# Substitutions in a minibinder against a RecQ-1-like helix-turn-helix domain

The target was a RecQ-1-like helix-turn-helix domain-containing protein from Bacteroidota.

Target sequence: MVVKSVANKSLLKVFIIQSIDRKMDLEDIANAKNLDMAELISEIEAIVNSGTKLNIGYYIQNTIEEDKVDEIFDYFKEEAKTESIEEAMDYLGEEDFTEEEIRLIRIQFISEIGN

Starting binder sequence: NPEEAGLTRKERFFLKRLRFAKFLSEKLGREAIYDKKINKYRYADGDEIPREISIELYKLFKAQ

This is the structural model for those sequences.
Amino acid sequence: MVVKSVANKSLLKVFIIQSIDRKMDLEDIANAKNLDMAELISEIEAIVNSGTKLNIGYYIQNTIEEDKVDEIFDYFKEEAKTESIEEAMDYLGEEDFTEEEIRLIRIQFISEIGN
Amino acid sequence: NPEEAGLTRKERFFLKRLRFAKFLSEKLGREAIYDKKINKYRYADGDEIPREISIELYKLFKAQ
Repeated sequence: MVVKSVANKSLLKVFIIQSIDRKMDLEDIANAKNLDMAELISEIEAIVNSGTKLNIGYYIQNTIEEDKVDEIFDYFKEEAKTESIEEAMDYLGEEDFTEEEIRLIRIQFISEIGN
Repeated sequence: NPEEAGLTRKERFFLKRLRFAKFLSEKLGREAIYDKKINKYRYADGDEIPREISIELYKLFKAQ
């Protein structure tokens, strides 16, 4: 039971890493594993927070306007005191920025800054 | 910039968005707007602006 569950989680992480390396659309990755986008983003966050660098810039570039990318990236670079999404949404304004956009940029920021 | 004196960060972002829409309009020769419903810049008549074009024009906009 526990060993099988660990193996399944490891196989999911491998699939996600390989799919991102192939620049696969994140929606297609989520669909392939029967995840919604929030669940996929959580898995990607876990991979990046464990120290694996992932480049999702191709997806960000295709889905988020550059003025928003700059604003969110500058927030994490210059203003953020923590990695909290709630603090980021309060600072940036929920009327113009979604949680999903902020989480995606945070993933890229952490991967680019590196641990 | 005197127009930005006393503005909040959110107000400055809104103005930047308006200025970039104007910049797009001037460079592309067609009216461009930010459509909040789809979270994208597009032509006012509904046509899409190719992502590659808006990315390159944003780089030029920032360099000013």

All structures and outcomes described here were predicted by a model, and none was measured experimentally.

## 1. p.Phe13Arg

The binder with p.Phe13Arg was predicted to underperform the reference, meaning the best design so far, here the starting sequence. Phe13, in the binder's first helix, had rested against target Asp67, Glu71, Asp96 and Phe97. Arginine might seem suited to such acidic surroundings, but the mutant could not be docked with confidence. The flat ring probably supplied a fit that charge could not replace.

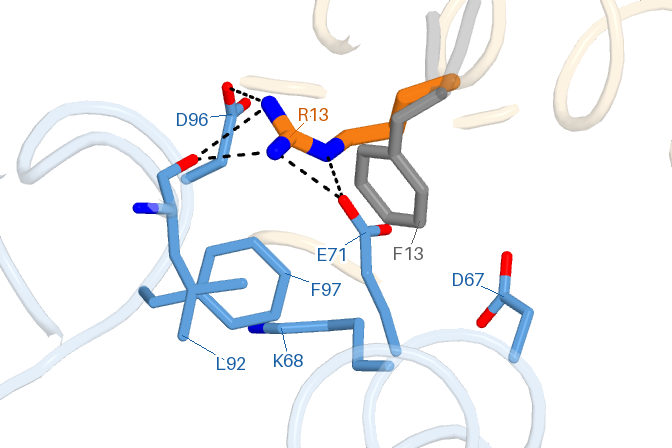
The p.Phe13Arg site, with the old side chain in gray, the new one in orange and target residues, including Asp67, Glu71, Asp96 and Phe97, in blue. Here and below, any dashes link polar atoms that lie close in one sampled model; the description keeps to bonds found in a majority of the models.

## 2. p.Asn39Tyr + p.Tyr41Asn

In this model, p.Asn39Tyr + p.Tyr41Asn appeared to leave the binder far worse at binding the target. Both positions lay in the binder's second strand. Asn39 had only grazed target Glu65 and Lys68, whereas Tyr41 had lain against Glu65 and Asp67, with a backbone hydrogen bond to the former and a hydrogen bond to the latter. No reliable pose emerged. Losing the well-connected Tyr41 was the likelier cause, though the pairing left that unproven.

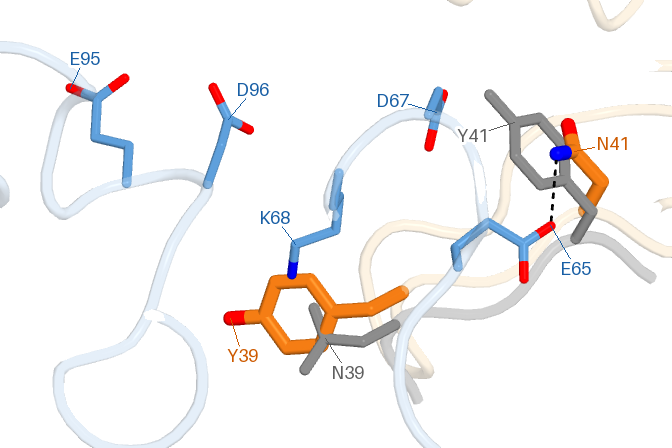
The p.Asn39Tyr + p.Tyr41Asn sites beside target Glu65, Asp67 and Lys68.

## 3. p.Phe13Tyr

In terms of predicted binding, p.Phe13Tyr was an improvement over the reference. The ring stayed against target Glu71, Asp96 and Phe97 but left Asp67, which also lost its salt bridge to binder Arg17. Tyrosine may have suited this site by keeping the aromatic shape while adding a polar edge, although no new contact accounted for the gain. This mutant became the reference.

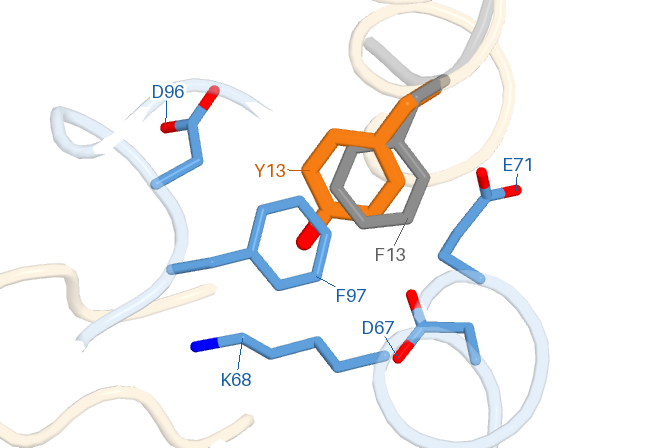
The p.Phe13Tyr site among target Asp67, Glu71, Asp96 and Phe97.

## 4. p.Phe14Arg

The binder with p.Phe14Arg was predicted to outbind the reference. Phe14, also in the first helix, had made no lasting contact with the target. Arginine formed salt bridges to Glu95 and Asp96 in a target loop and lay against Asp96, while binder Asn39 gained a hydrogen bond to target Lys68. A long, positive side chain apparently put an idle position to use, and it was carried forward.

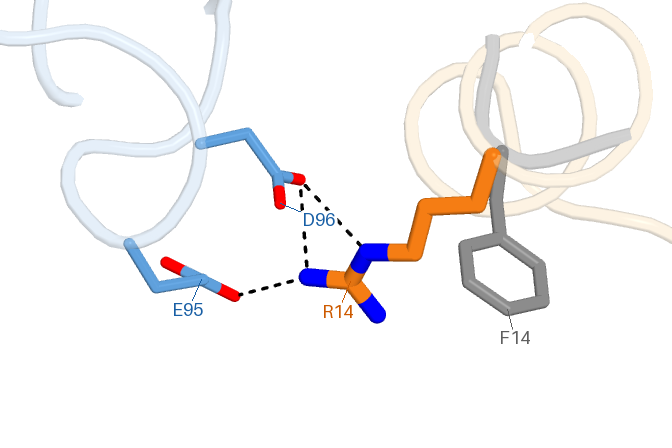
The p.Phe14Arg site facing target Glu95 and Asp96.

## 5. p.Glu52Asn + p.Ile55Lys

In this model, p.Glu52Asn + p.Ile55Lys appeared to make the binder far better at binding the target. In the binder's second helix, position 52 had no persistent target contact with either side chain. Ile55 had leaned on target Gln61 and Glu66, and lysine kept the Glu66 contact while hydrogen-bonding to Gln61. Binder Arg51 traded backbone hydrogen bonds with target Gln61 and Ile64 for one with Thr63, and binder Ser54 gained a hydrogen bond to target Glu65.

Both substitutions made the binder more positive, which plausibly suited this acidic surface, but the mutant could not apportion the credit. Both entered the reference.

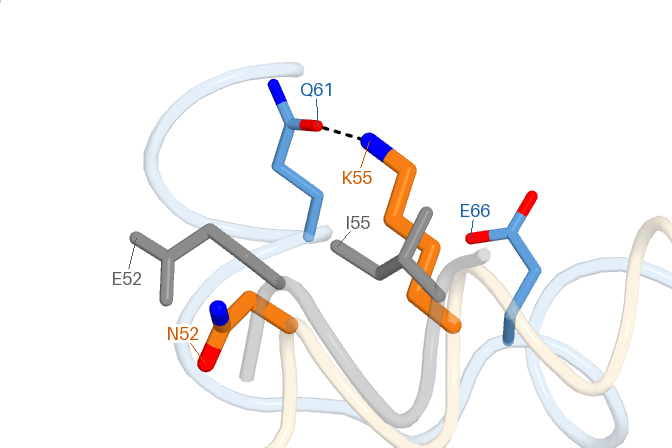
The p.Glu52Asn + p.Ile55Lys sites with target Gln61 and Glu66.

## 6. p.Arg51His

For predicted binding, p.Arg51His was a step backward from the reference. Arg51, in the second helix, had combined its hydrogen bond to target Thr63 with a salt bridge to Glu65. Histidine hydrogen-bonded to the target's Gln61 backbone and touched Asn62, Ile64 and Glu65, but the salt bridge was gone. New hydrogen bonds from binder Tyr13 and Lys40 did not compensate, suggesting that arginine's charge and reach mattered here.

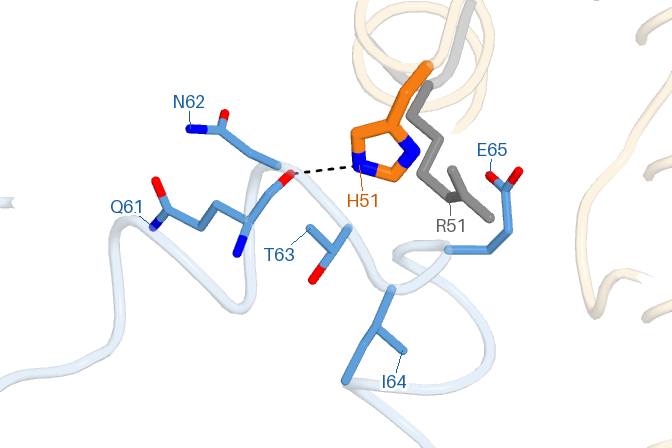
The p.Arg51His site along target Gln61 to Glu65.

## 7. p.Arg9Gln + p.Lys62Tyr

The binder with p.Arg9Gln + p.Lys62Tyr was expected to fall short of the reference. In the first helix, Gln9 preserved arginine's contact with target Tyr91 but reduced the salt bridge with Glu71 to a hydrogen bond. In the second, Tyr62 held no stable contact where lysine had paired with target Asp70. Each substitution removed a charge pair, so either could have been responsible.

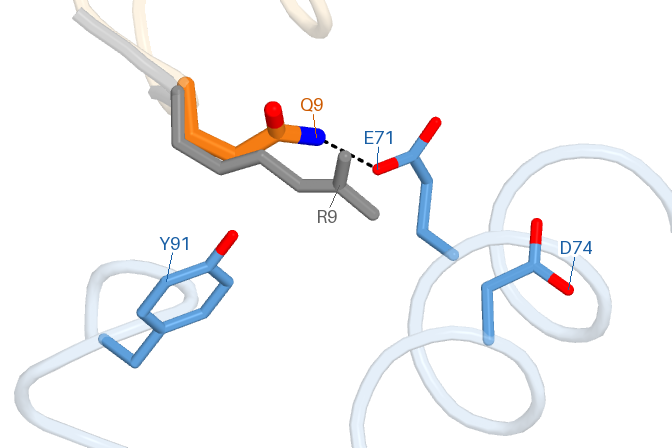
The p.Arg9Gln site near target Glu71, Asp74 and Tyr91.

## 8. p.Lys55Ile

In this model, p.Lys55Ile appeared to weaken binding. The restored isoleucine sat against target Gln61 and Glu66 but could not make lysine's hydrogen bond to Gln61. Binder Arg51 returned to its earlier backbone partners, adding a salt bridge to target Glu66, and binder Ser54 lost its bond to target Glu65. Because Asn52 remained, this reversal showed that Lys55 contributed to the gain in mutant 5, without excluding a share for Asn52.

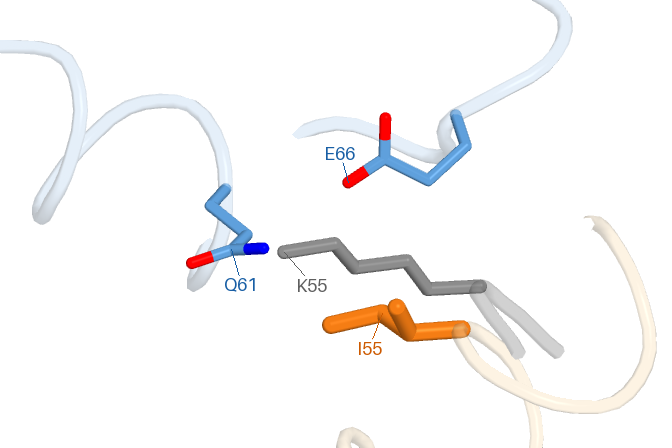
The p.Lys55Ile site beside target Gln61 and Glu66.

## 9. p.Phe20Leu + p.Tyr58Ile

In terms of computed binding, p.Phe20Leu + p.Tyr58Ile was a large step back from the reference. Leu20, in the first helix, settled against target Asp67, which phenylalanine had only brushed. Tyr58, in the second, had spanned target Glu66, Asp67 and Asp70 and hydrogen-bonded to Asp70, whereas the shorter isoleucine made only glancing contacts. Binder Arg51 also slipped off target Thr63. The missing ring and hydroxyl were the more plausible cause, though neither substitution was tested alone.

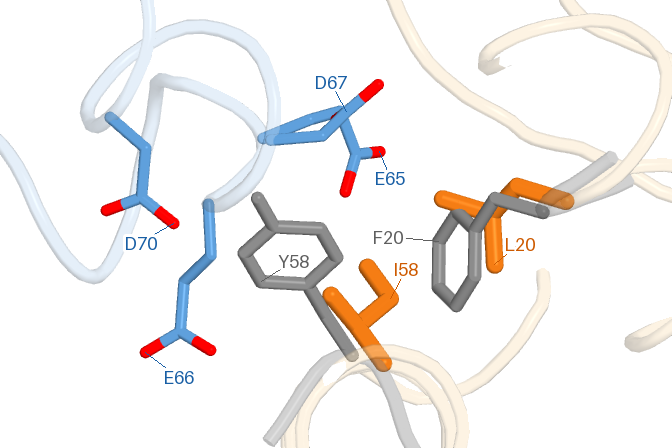
The p.Phe20Leu + p.Tyr58Ile sites with target Glu66, Asp67 and Asp70.

## 10. p.Arg17Asn + p.Phe20His

The binder with p.Arg17Asn + p.Phe20His was predicted to bind far less well than the reference. Both new first-helix side chains hydrogen-bonded to target Asp67, which Phe20 had scarcely reached, but Arg17's salt bridge to target Asp96 disappeared. So did the one between binder Lys16 and target Glu71, although binder Arg9 gained backbone hydrogen bonds to target Tyr91 and Leu92. Neutral hydrogen bonds seemed a poor exchange for charge pairs.

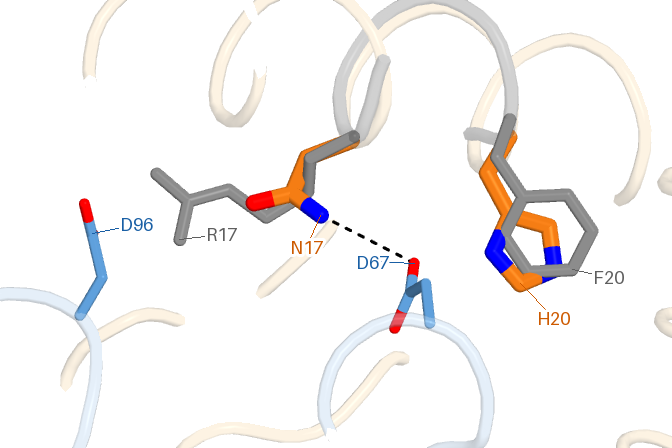
The p.Arg17Asn + p.Phe20His sites near target Asp67 and Asp96.

## 11. p.Thr8Ser

In this model, p.Thr8Ser appeared to leave the binder no better or worse at binding the target. Neither side chain at this loop position engaged the target consistently, so removing a methyl group presumably had little to disturb. The reference kept Thr8.

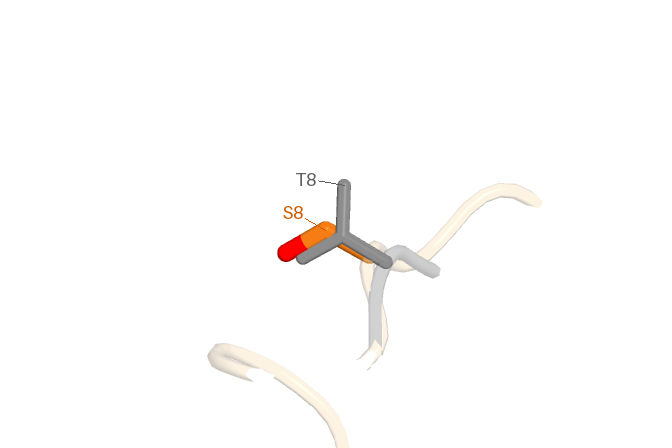
The p.Thr8Ser site, with no target residue close enough to be drawn.

## 12. p.Asn39Tyr

For predicted binding, p.Asn39Tyr was a setback relative to the reference. The bulkier strand residue gave up asparagine's hydrogen bond to target Lys68 and lay against Asp96 and Thr98 instead. Binder Arg51 lost hold of target Thr63, so the ring may have shifted the wider interface. This substitution could thus have contributed to the loss in mutant 2, although the background differed.

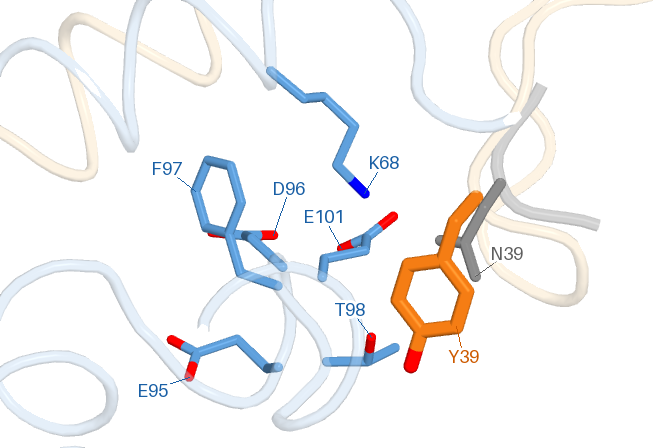
The p.Asn39Tyr site near target Lys68, Asp96 and Thr98.

## 13. p.Arg17Ile + p.Lys36Asn

The binder with p.Arg17Ile + p.Lys36Asn was predicted to underperform the reference by a wide margin. Ile17 could not form arginine's salt bridge to target Asp96 and merely skimmed Asp67. In a binder loop, Asn36 lost what little contact lysine still had with target Glu95 and Asp96. Binder Lys10, Arg14 and Tyr34 also lost packing contacts. The parallel with mutant 10 implicated Arg17, although it was never replaced on its own.

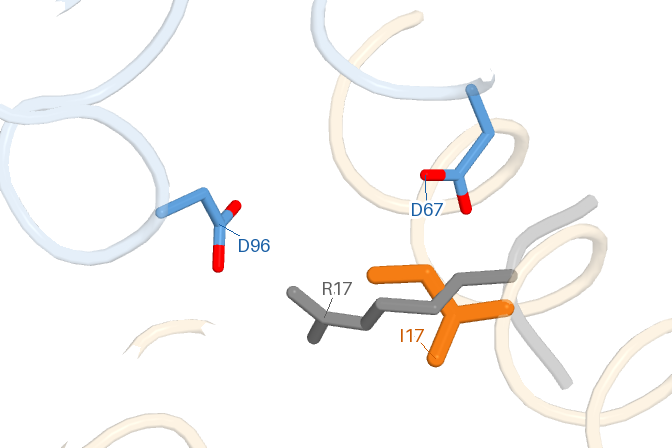
The p.Arg17Ile site with target Asp67 and Asp96.

## 14. p.Arg14Tyr

In this model, p.Arg14Tyr appeared to leave binding far weaker. The salt bridges to target Glu95 and Asp96 vanished, and tyrosine, like the original phenylalanine, found no lasting partner. These neighbouring first-helix positions therefore seemed to have opposite needs, with a ring favored at 13 and a positive charge at 14.

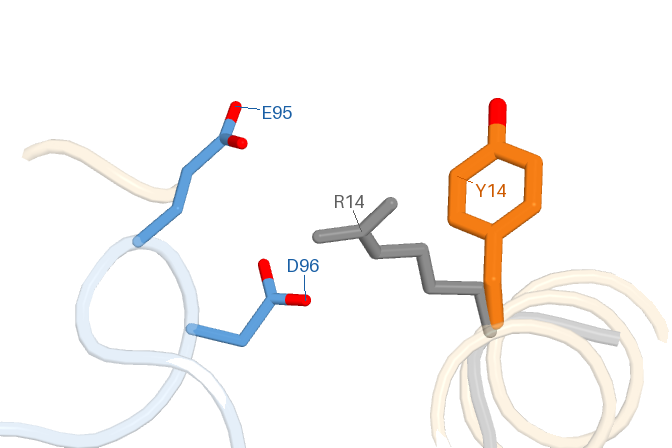
The p.Arg14Tyr site facing target Glu95 and Asp96.

## 15. p.Lys62Tyr

In terms of modelled binding, p.Lys62Tyr was a step down from the reference. Near the binder's C-terminus, tyrosine only grazed target Asp70, probably a poor substitute for lysine's salt bridge. Binder Arg51 and Ser54 also lost their hydrogen bonds to target Thr63 and Glu65, respectively. This substitution was unfavorable by itself, so mutant 7 did not establish a separate cost for p.Arg9Gln.

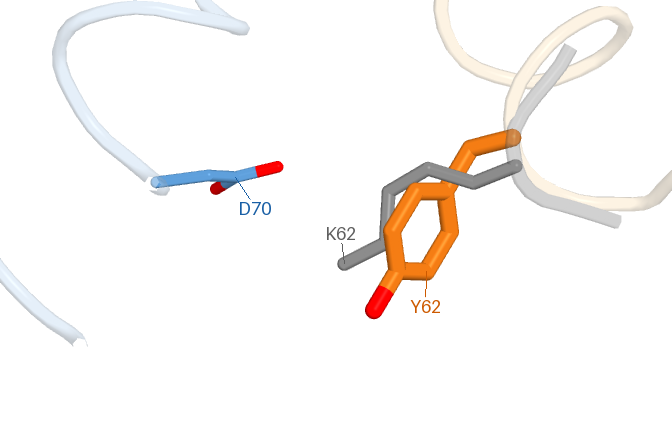
The p.Lys62Tyr site beside target Asp70.

## 16. p.Lys40Met

The binder with p.Lys40Met was predicted to trail the reference. Lys40, in the second strand, had only marginal contact with target Glu65, and methionine was similarly marginal at Thr63 and Glu65. Binder Tyr58 and Lys62 both lost packing against target Asp70. The local contacts explained little, though removing a positive charge near an acidic surface may have weakened longer-range attraction.

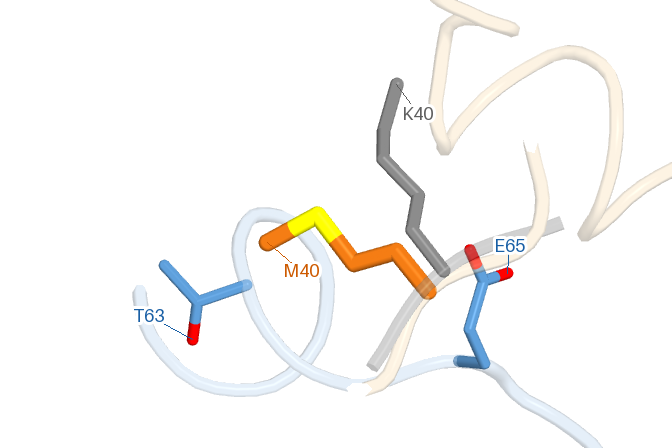
The p.Lys40Met site near target Thr63 and Glu65.

## What the predictions favored

The best design was mutant 5, carrying p.Phe13Tyr + p.Phe14Arg + p.Glu52Asn + p.Ile55Lys. It was predicted to bind far better than the starting design, with a confidently modelled interface.

Final binder sequence: NPEEAGLTRKERYRLKRLRFAKFLSEKLGREAIYDKKINKYRYADGDEIPRNISKELYKLFKAQ

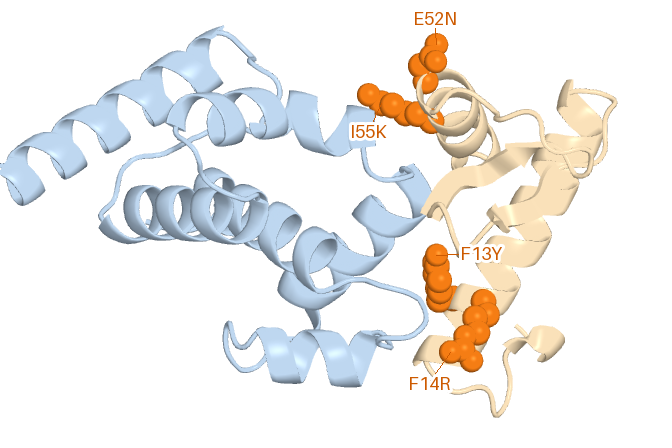
The whole final complex, with the target in pale blue, the binder in pale orange and the side chains that differ from the start as orange spheres.

Above all, the predictions favored long, positive side chains facing the target's carboxylates. Single substitutions supported binder Arg14 at target Glu95 and Asp96, Arg51 at Glu65, Lys55 at Gln61 and Glu66, and Lys62 at Asp70. Binder Arg17 at target Asp96 was supported only by paired substitutions, while Arg9 and Lys16 formed salt bridges to target Glu71 that were never tested separately.

Aromatic rings were favored where they could lie against the target. Binder position 13, over target Glu71, Asp96 and Phe97, did best with tyrosine. Binder Tyr41 and Tyr58 combined packing with hydrogen bonds across target Glu65 to Asp70, and both seemed worth keeping, again on paired evidence. Position 39 preferred the small, polar asparagine beside target Lys68, while position 8 tolerated serine.

The predictions argued against arginine at binder position 13, rings at 14, 39 and 62, and neutralizing basic residues at the interface, even a peripheral one such as Lys40.